Engineer: The target is Putative beta-lactamase HcpC, from Ruminococcus, and its sequence is MSLFDKMKKHQPPEKPNDGEFKSDVNTILHGTSVQNRKEMCELEYMKARRLLKNPTVETVARAKNIMNTLATDFDYLPAVLWMAEFSVNGVKNPEQAAMWYKKAADLGSANGASKIADILMDGRGVTRNPKLAMEYYKIAADNGIASASFALGEYYAKTGNREEAVKAYEKAVKGGYKDAEKKLAKLKKKF
The binder is a nanobody, and its starting sequence is QVQLQESGGGLVQAGGSLRLSCAASGSDFTMVYVGWYRQAPGKQRELVAHSLVGMPDNYADSVKGRFTISRDNAKNTVYLQMNSLKPEDTAVYYCNAIVQYPSGVMYSYWGQGTQVTVSS

In silico complex, binder last:
Amino acid sequence: MSLFDKMKKHQPPEKPNDGEFKSDVNTILHGTSVQNRKEMCELEYMKARRLLKNPTVETVARAKNIMNTLATDFDYLPAVLWMAEFSVNGVKNPEQAAMWYKKAADLGSANGASKIADILMDGRGVTRNPKLAMEYYKIAADNGIASASFALGEYYAKTGNREEAVKAYEKAVKGGYKDAEKKLAKLKKKF
Amino acid sequence: QVQLQESGGGLVQAGGSLRLSCAASGSDFTMVYVGWYRQAPGKQRELVAHSLVGMPDNYADSVKGRFTISRDNAKNTVYLQMNSLKPEDTAVYYCNAIVQYPSGVMYSYWGQGTQVTVSS
């Protein structure tokens, strides 16, 4: 089905002929629908987390099904992150983990961006791509992920970009990533 | 199949510490859930602490601040660090794990238990 076919099939809803029809239905429905959908997702997510408080094979399986539905069908970011972590630690499937972390990053997760960057640096479940990893690290670092600032520092230092490495390590230190202090000191000592 | 082996129990004075270990035998699985339970004579088995992938660790109110659950995924081993032990902590301690195989199938396993005795 082409884009034009989809556009042609869209028809506005028929207005009731009783005078009770709301004049700004599109704005109200879209705003209300988005907010109601988010609230429904939060309730289902909380239901899944409640199941996980009393873990059995059945409750874990049911919670996983809820999380998968929220992540795939509703793009609910907390569920996407849960599925990503479960793919790493529960299933040990790096290709699946990469998919979920990329989706989390695309949905605006700084933590997701940092995680997919790590995966791209190592080539776990995807072709190794350090240049793309740096783009994700920049997004994560700009949104307060100190370990991403450290990773940028490591990359700049390795590629001979001392000035940028110093800036990146300083940002990591400011963000509380203490391991960057030793790296920063070593880099300054060379001069 | 997976077998769980607890160790680290024994006799300890009140106020002392013990570290329990639960080692899972085998390969090609992940422990999606691990839990420590205890059962004193004549009482029902109760949850002490558990760790579930994707969730914060959780503790019974009676052990909060004194006990810590941790994992070593490379060794498929779970630990329970028990500090400031009290006589009421005396029990057989069991580990429980829910494991998942690559097929996605999950199973629950229990260890045989290790005795912890806290004397006054």
């Amino acid at each position: 089905m082409s884009l034009f076919d989809k556009m042609k099939k869209h028809q506005p809803p028929e207005k009731p002929n009783d005078g009770e029809f709301k004049s700004d239905v599109n704005t109200i429905l879209h705003g209300t629908s988005v907010q109601n959908r988010k609230e429904m997702c939060e309730l289902e997510y909380m239901k899944a987390r409640r199941l996980l408080k009393n873990p059995t094979v059945e409750t874990v399986a049911r919670a996983k099904n809820i999380m998968n539905t929220l992540a795939t069908d509703f793009d609910y970011l907390p569920a996407v992150l849960w599925m990503a972590e479960f793919s790493v630690n529960g299933v040990k499937n790096p290709e699946q983990a990469a998919m979920w972390y990329k989706k989390a990053a695309d949905l605006g997760s700084a933590n997701g961006a940092s995680k997919i960057a790590d995966i791209l640096m190592d080539g776990r479940g995807v072709t190794r791509n350090p240049k793309l990893a740096m783009e994700y690290y920049k997004i994560a670092a700009d949104n307060g992920i100190a370990s991403a600032s450290f990773a940028l520092g490591e990359y700049y230092a390795k590629t001979g970009n001392r000035e940028e490495a110093v800036k990146a390590y300083e940002k990591a230190v400011k963000g509380g990533y203490k391991d960057a202090e030793k790296k920063l000191a070593k880099l300054k000592k060379k001069f | 199949q997976v077998q769980l082996q607890e160790s680290g129990g024994g006799l300890v004075q009140a106020g002392g510490s013990l570290r329990l270990s639960c080692a899972a035998s085998g390969s090609d699985f992940t422990m999606v859930y691990v839990g420590w339970y205890r059962q004193a004579p004549g009482k029902q088995r109760e949850l002490v602490a558990h760790s579930l992938v994707g969730m914060p660790d959780n503790y019974a109110d009676s052990v909060k601040g004194r006990f810590t659950i941790s994992r070593d995924n490379a060794k498929n081993t779970v630990y329970l660090q028990m500090n400031s032990l009290k006589p009421e902590d005396t029990a057989v301690y069991y580990c429980n794990a829910i494991v998942q195989y690559p097929s996605g199938v999950m199973y629950s396993y229990w260890g045989q238990g290790t005795q912890v005795t806290v004397s006054s």
Nobody has measured binding here; every structure and every effect we discuss is computed by a structure prediction model.

Engineer: The first variant carries two substitutions, M31->I in CDR1 and N58->D in CDR2. Is it predicted to bind the target more or less avidly than the starting design?

Analyst: More avidly, by prediction, and plainly so. The contacts don't explain it well. M31 has no steady partner on the target, and I31 only grazes the target's N89. Neither N58 nor D58 holds a steady contact. The gain belongs to the pair, since neither is tested alone. Both I31 and D58 carry forward into the working design.

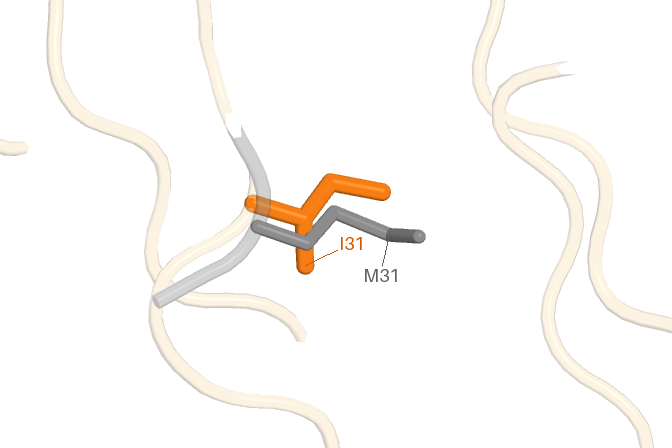
M31->I in close-up, old side chain gray and new one orange, with no target residue (these would be blue) close enough to be drawn. The close-ups each come from a single predicted structure, whose polar contacts are dashed; the description keeps to bonds found in a majority of the models.

Engineer: Now T30->S in CDR1. What does it do to predicted affinity for the target?

Analyst: It leaves predicted affinity about unchanged. T30 hydrogen-bonds to the backbone of the target's G90 and rests against G90 and K92. S30 bonds to the backbone of V91 instead, and touches G90 and V91. Serine keeps threonine's hydroxyl, which probably explains why so little changes. The working design keeps T30.

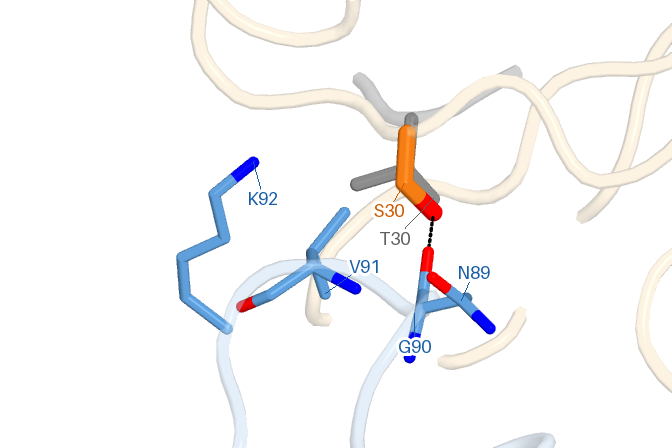
T30->S in close-up, with the target's N89, G90, V91 and K92.

Engineer: With V53->H in CDR2, does the binder become less sticky toward the target in the model?

Analyst: Yes, it is predicted to be less sticky. V53 lies against four target residues, E85, F86, N89 and G90, while H53 keeps only N89. Histidine is more polar than valine, so it is probably a poorer partner for the greasy F86. V53 stays.

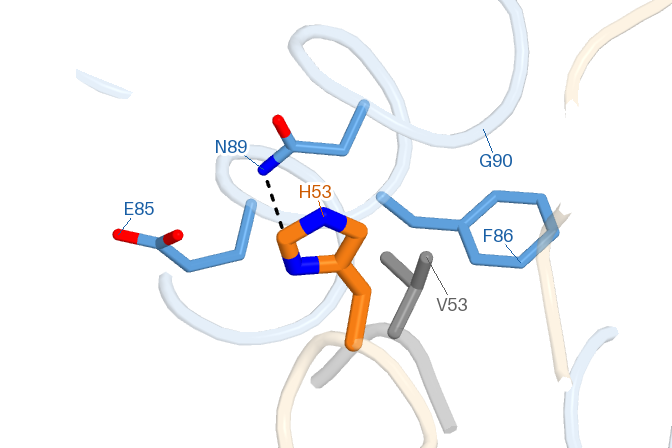
V53->H in close-up, with the target's E85, F86, N89 and G90.

Engineer: Take I31->L in CDR1 together with L52->Y in CDR2. In the computational model, does the pair tighten or loosen the complex?

Analyst: It loosens the modelled complex severely. In the working design, the binder's L52 sits on the target's own L52, and I31 grazes N89. For the variant, the model settles on no reliable placement, so there are no new contacts to read. Tyrosine is bulkier and more polar than leucine, which may suit this greasy spot poorly, but the two substitutions are not separated. Neither is kept.

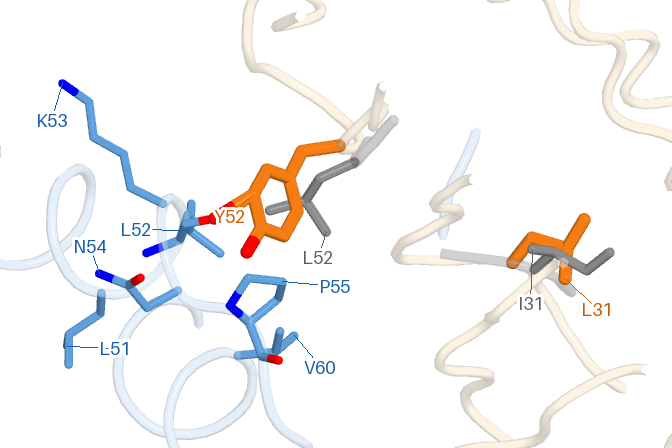
L52->Y and I31->L in close-up, with the target's L51, L52, K53, N54, P55 and V60.

Engineer: What about L52->F and G54->Y in CDR2, combined with I98->V in CDR3? Does this variant make the binder bind the target better, by prediction?

Analyst: No, predicted binding is far worse. Before the change, L52 covers the target's L52, G54 lightly touches R49, W82 and E85, and I98 nestles against P55, T56 and V57. Afterwards the binder's position is too uncertain to interpret. Two large aromatic rings arriving side by side may crowd the surface, though the blame can't be divided among the three. The working design is unchanged.

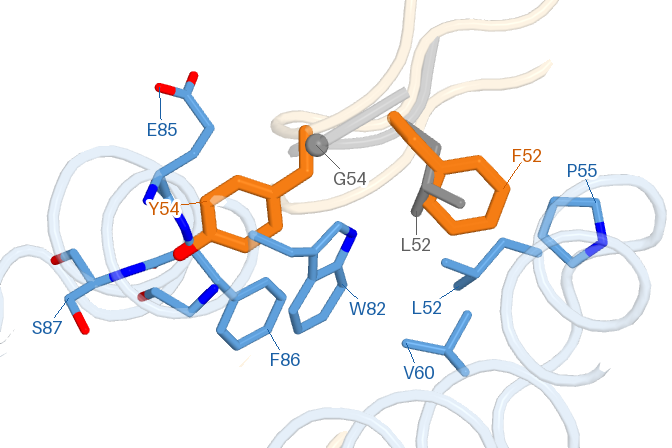
G54->Y and L52->F in close-up, the variant laid onto the earlier design's pose, with the target's L52, P55, V60, W82, M83, E85, F86 and S87.

Engineer: Back to CDR1, with T30->K alone. Does it make the predicted binder–target association less stable?

Analyst: Yes, the association is predicted to be less stable. T30's hydrogen bond to the backbone of G90 disappears, and K30 lies along the target's G90, V91 and K92. Lysine and K92 are both positively charged, so repulsion is a likely cost. Elsewhere, the binder's Q100 also loses its contact with F86. T30 remains.

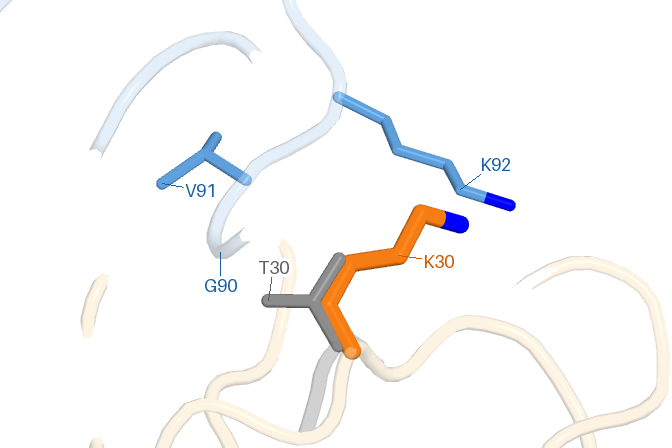
T30->K in close-up, the old binder laid onto the new pose, with the target's G90, V91 and K92.

Engineer: Consider Y33->F in CDR1 with I98->M in CDR3. Is this variant predicted to bind more or less avidly than the working design?

Analyst: Less avidly, by prediction. F33 still rests on the target's P55, as Y33 does. I98 touches P55, T56 and V57, whereas M98 gives up P55 and reaches V60. Methionine is longer and more flexible than isoleucine, so it may fill this spot less neatly, but the loss of tyrosine's hydroxyl could matter too. Y33 and I98 both stay.

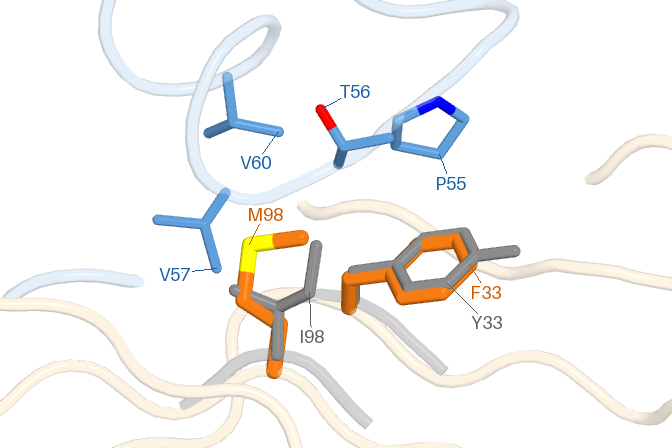
I98->M and Y33->F in close-up, with the target's P55, T56, V57 and V60.

Engineer: Here are three at once: I31->T in CDR1, M55->E in CDR2 and M106->W in CDR3. What do they do to predicted affinity?

Analyst: They lower it drastically in the model. M55 normally covers the target's R49 and L52, M106 sits on V60 and A61, and I31 grazes N89. The variant has no dependable pose, so its contacts can't be compared. Tryptophan is much bulkier than methionine and may not fit beside V60 and A61, but nothing here isolates it. None of the three is kept.

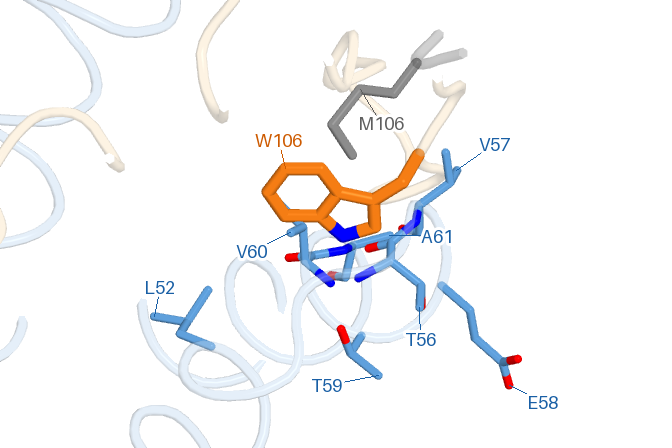
M106->W in close-up, the variant laid onto the earlier design's pose, with the target's L52, T56, V57, E58, T59, V60 and A61.

Engineer: With V53->F in CDR2 and Q100->A in CDR3, is the binder predicted to become less sticky toward the target?

Analyst: Yes, less sticky, by prediction. F53 keeps the target's E85, F86 and N89 and adds W82, but loses G90. Q100 hydrogen-bonds to K64 and lies against F86, while A100 only skims G90 and V91. Alanine is too short and nonpolar to replace that hydrogen bond, a plausible cause, though F53 may share it. V53 and Q100 stay.

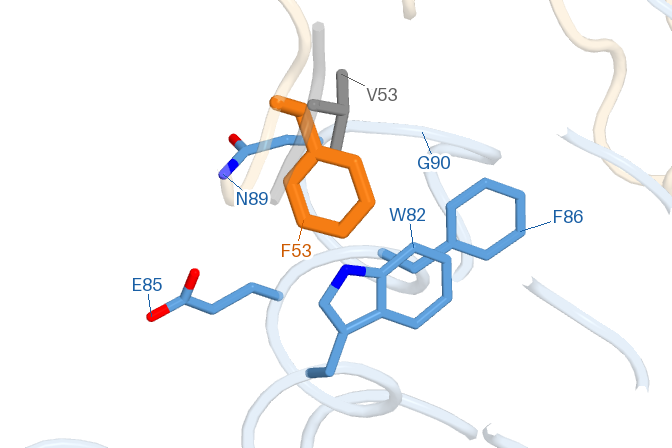
V53->F in close-up, with the target's W82, E85, F86, N89 and G90.

Engineer: Now G54->P alone, in CDR2. Does it tighten or loosen the modelled complex?

Analyst: It tightens the modelled complex, plainly. G54 has no side chain and only skims the target's R49, W82 and E85. P54 sits firmly against W82, E85 and F86. Proline's nonpolar ring probably suits the two aromatic residues. The gain comes despite some losses: V32 leaves G90, and V53 leaves F86 and G90. T30 picks up V91. P54 joins the working design.

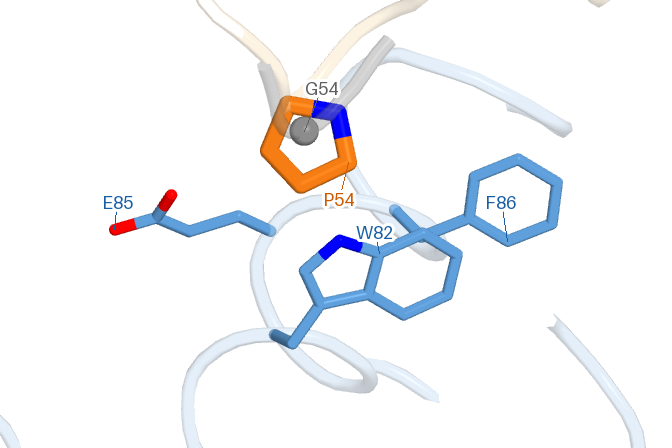
G54->P in close-up, with the target's W82, E85 and F86.

Engineer: On that design, try T30->S in CDR1 with Q100->D and M106->W in CDR3. Does the binder bind better, by prediction?

Analyst: No, it is predicted to bind worse. S30 gains a hydrogen bond to the backbone of the target's V91 and touches K92 as well. W106 keeps V60 and A61 and adds K64 and F86. D100, however, loses Q100's hydrogen bond to K64 and rests on V91, an awkward place for a charged side chain. That may be the cost, but the three aren't separated. The working design stands.

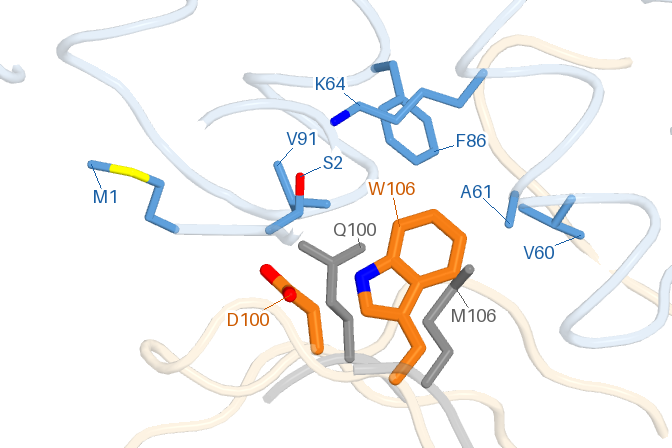
M106->W and Q100->D in close-up, with the target's M1, S2, V60, A61, K64, F86 and V91.

Engineer: What about M55->E in CDR2 with M106->I in CDR3? Is the predicted association less stable?

Analyst: No, its predicted stability is about the same. E55 still covers the target's R49 and L52, and adds a salt bridge to R49 and a hydrogen bond to W82. I106 trades V60 for V57 and keeps A61. H50 gains K53 and I98 gains P55, but L52 loses P55 and I98 loses V57. The new charge pairing is probably offset by lost greasy contact. M55 and M106 stay.

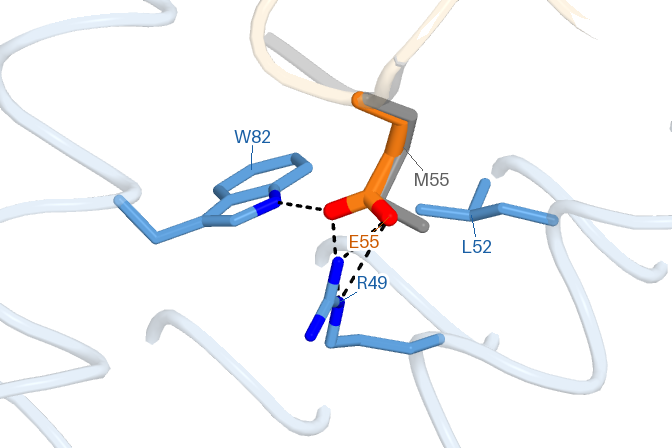
M55->E in close-up, with the target's R49, L52 and W82.

Engineer: Next, P54->F in CDR2 and I98->S in CDR3. Is this variant predicted to bind more or less avidly?

Analyst: Far less avidly, by prediction. P54 rests on the target's W82, E85 and F86, and I98 on T56 and V57. With both replaced, the model gives no trustworthy pose. Serine is small and polar, so it likely offers V57 little, yet phenylalanine's bulk could be equally at fault. P54 and I98 remain.

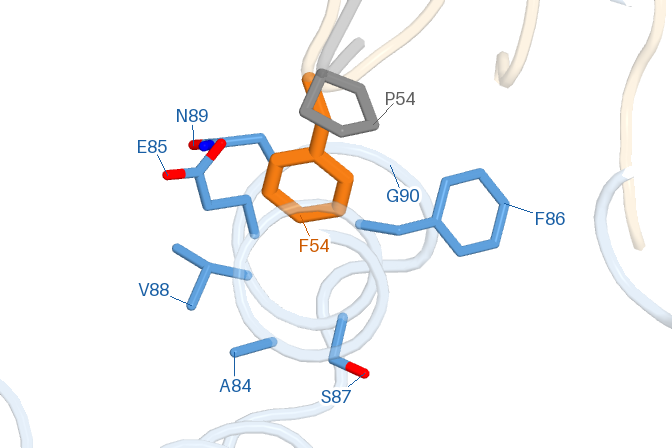
P54->F in close-up, the variant laid onto the earlier design's pose, with the target's A84, E85, F86, S87, V88, N89 and G90.

Engineer: Then T30->S and V32->I in CDR1, with M106->L in CDR3. What happens to predicted affinity?

Analyst: The trio raises it plainly in the model. S30 keeps T30's contact with the target's V91 and adds a hydrogen bond to its backbone. I32 holds F86, as V32 does, and also reaches G90. L106 covers V60 and A61, just as M106 does. Isoleucine's extra bulk may help on F86, but credit belongs to the set. S30, I32 and L106 all enter the working design.

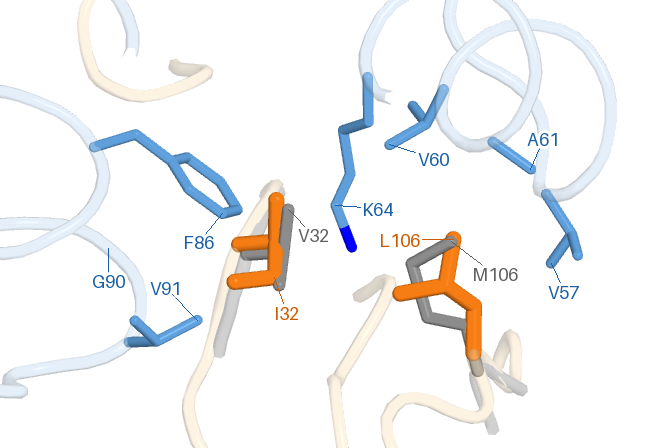
M106->L and V32->I in close-up, with the target's V57, V60, A61, K64, F86, G90 and V91.

Engineer: Against that design, take I32->V in CDR1, P54->F in CDR2 and L106->V in CDR3. Is the binder predicted to be less sticky?

Analyst: Yes, far less sticky, by prediction. I32 touches the target's F86 and G90, P54 covers W82, E85 and F86, and L106 sits on V60 and A61. No clear placement emerges for the variant. Valine is smaller than isoleucine or leucine, so some greasy contact is probably lost, but the three changes can't be told apart. All are set aside.

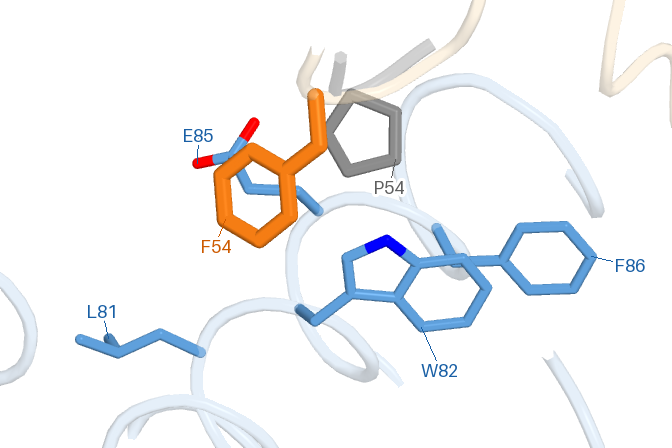
P54->F in close-up, with the target's L81, W82, E85 and F86.

Engineer: And V105->T in CDR3, does it tighten or loosen the modelled complex?

Analyst: Neither; the modelled complex holds about equally well. V105 has no steady contact with the target, and neither does T105. A swap of similar size away from the interface plausibly matters little. V105 stays.

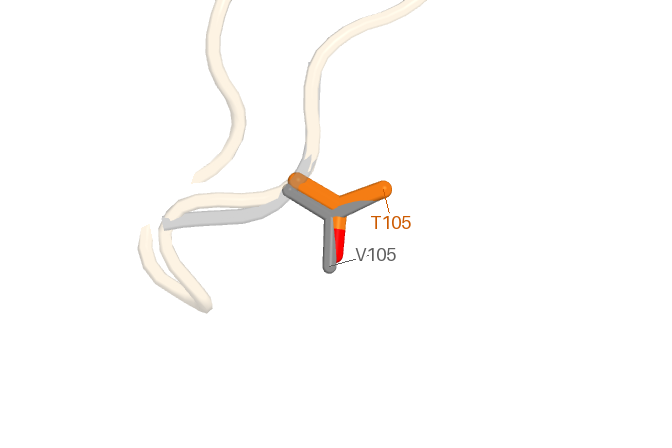
V105->T in close-up, with no target residue close enough to be drawn.

Engineer: Which design ends up best, and how does it compare with the start?

Analyst: The best is the working design with S30, I31, I32, P54, D58 and L106. It is predicted to bind far better than the start, with moderate confidence in its interface. Its sequence is QVQLQESGGGLVQAGGSLRLSCAASGSDFSIIYVGWYRQAPGKQRELVAHSLVPMPDDYADSVKGRFTISRDNAKNTVYLQMNSLKPEDTAVYYCNAIVQYPSGVLYSYWGQGTQVTVSS

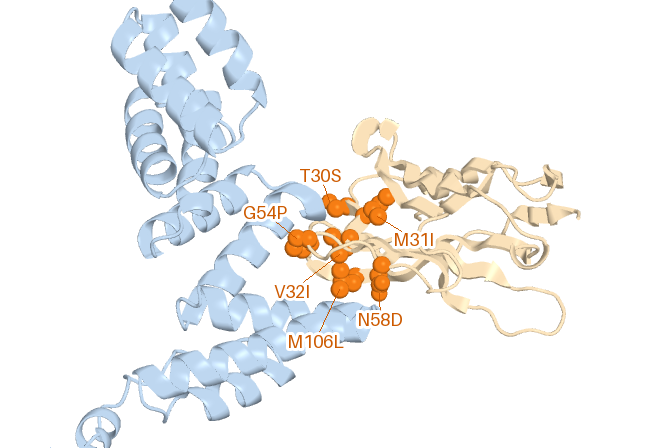
The whole final complex, target pale blue and binder pale orange, with the side chains that differ from the start as orange spheres.

Engineer: So what does this target want from a binder?

Analyst: The predictions favor a mostly greasy surface with a few polar anchors. In CDR1, position 30 suits a small hydroxyl side chain near the target's G90 and V91; lysine, beside K92, is best avoided. I32 on F86 looks favorable, though it arrives in a group. Y33 on P55 is worth keeping, since phenylalanine is tried only alongside another change.

In CDR2, P54 has the clearest support: it helps by itself against W82, E85 and F86, while variants with an aromatic there all fall far behind, always in combinations. V53 is better left alone than made histidine. L52 should probably stay leucine over the target's L52 and P55. M55 suits R49 and L52; glutamate is tolerated in one pairing but appears in a failing trio.

In CDR3, I98 belongs against P55, T56 and V57, as every variant replacing it is predicted to do worse, though never alone. Q100 is worth keeping for its hydrogen bond to K64. Position 106 favors a mid-sized greasy side chain on V60 and A61, with tryptophan and valine the doubtful choices, again seen only in combinations.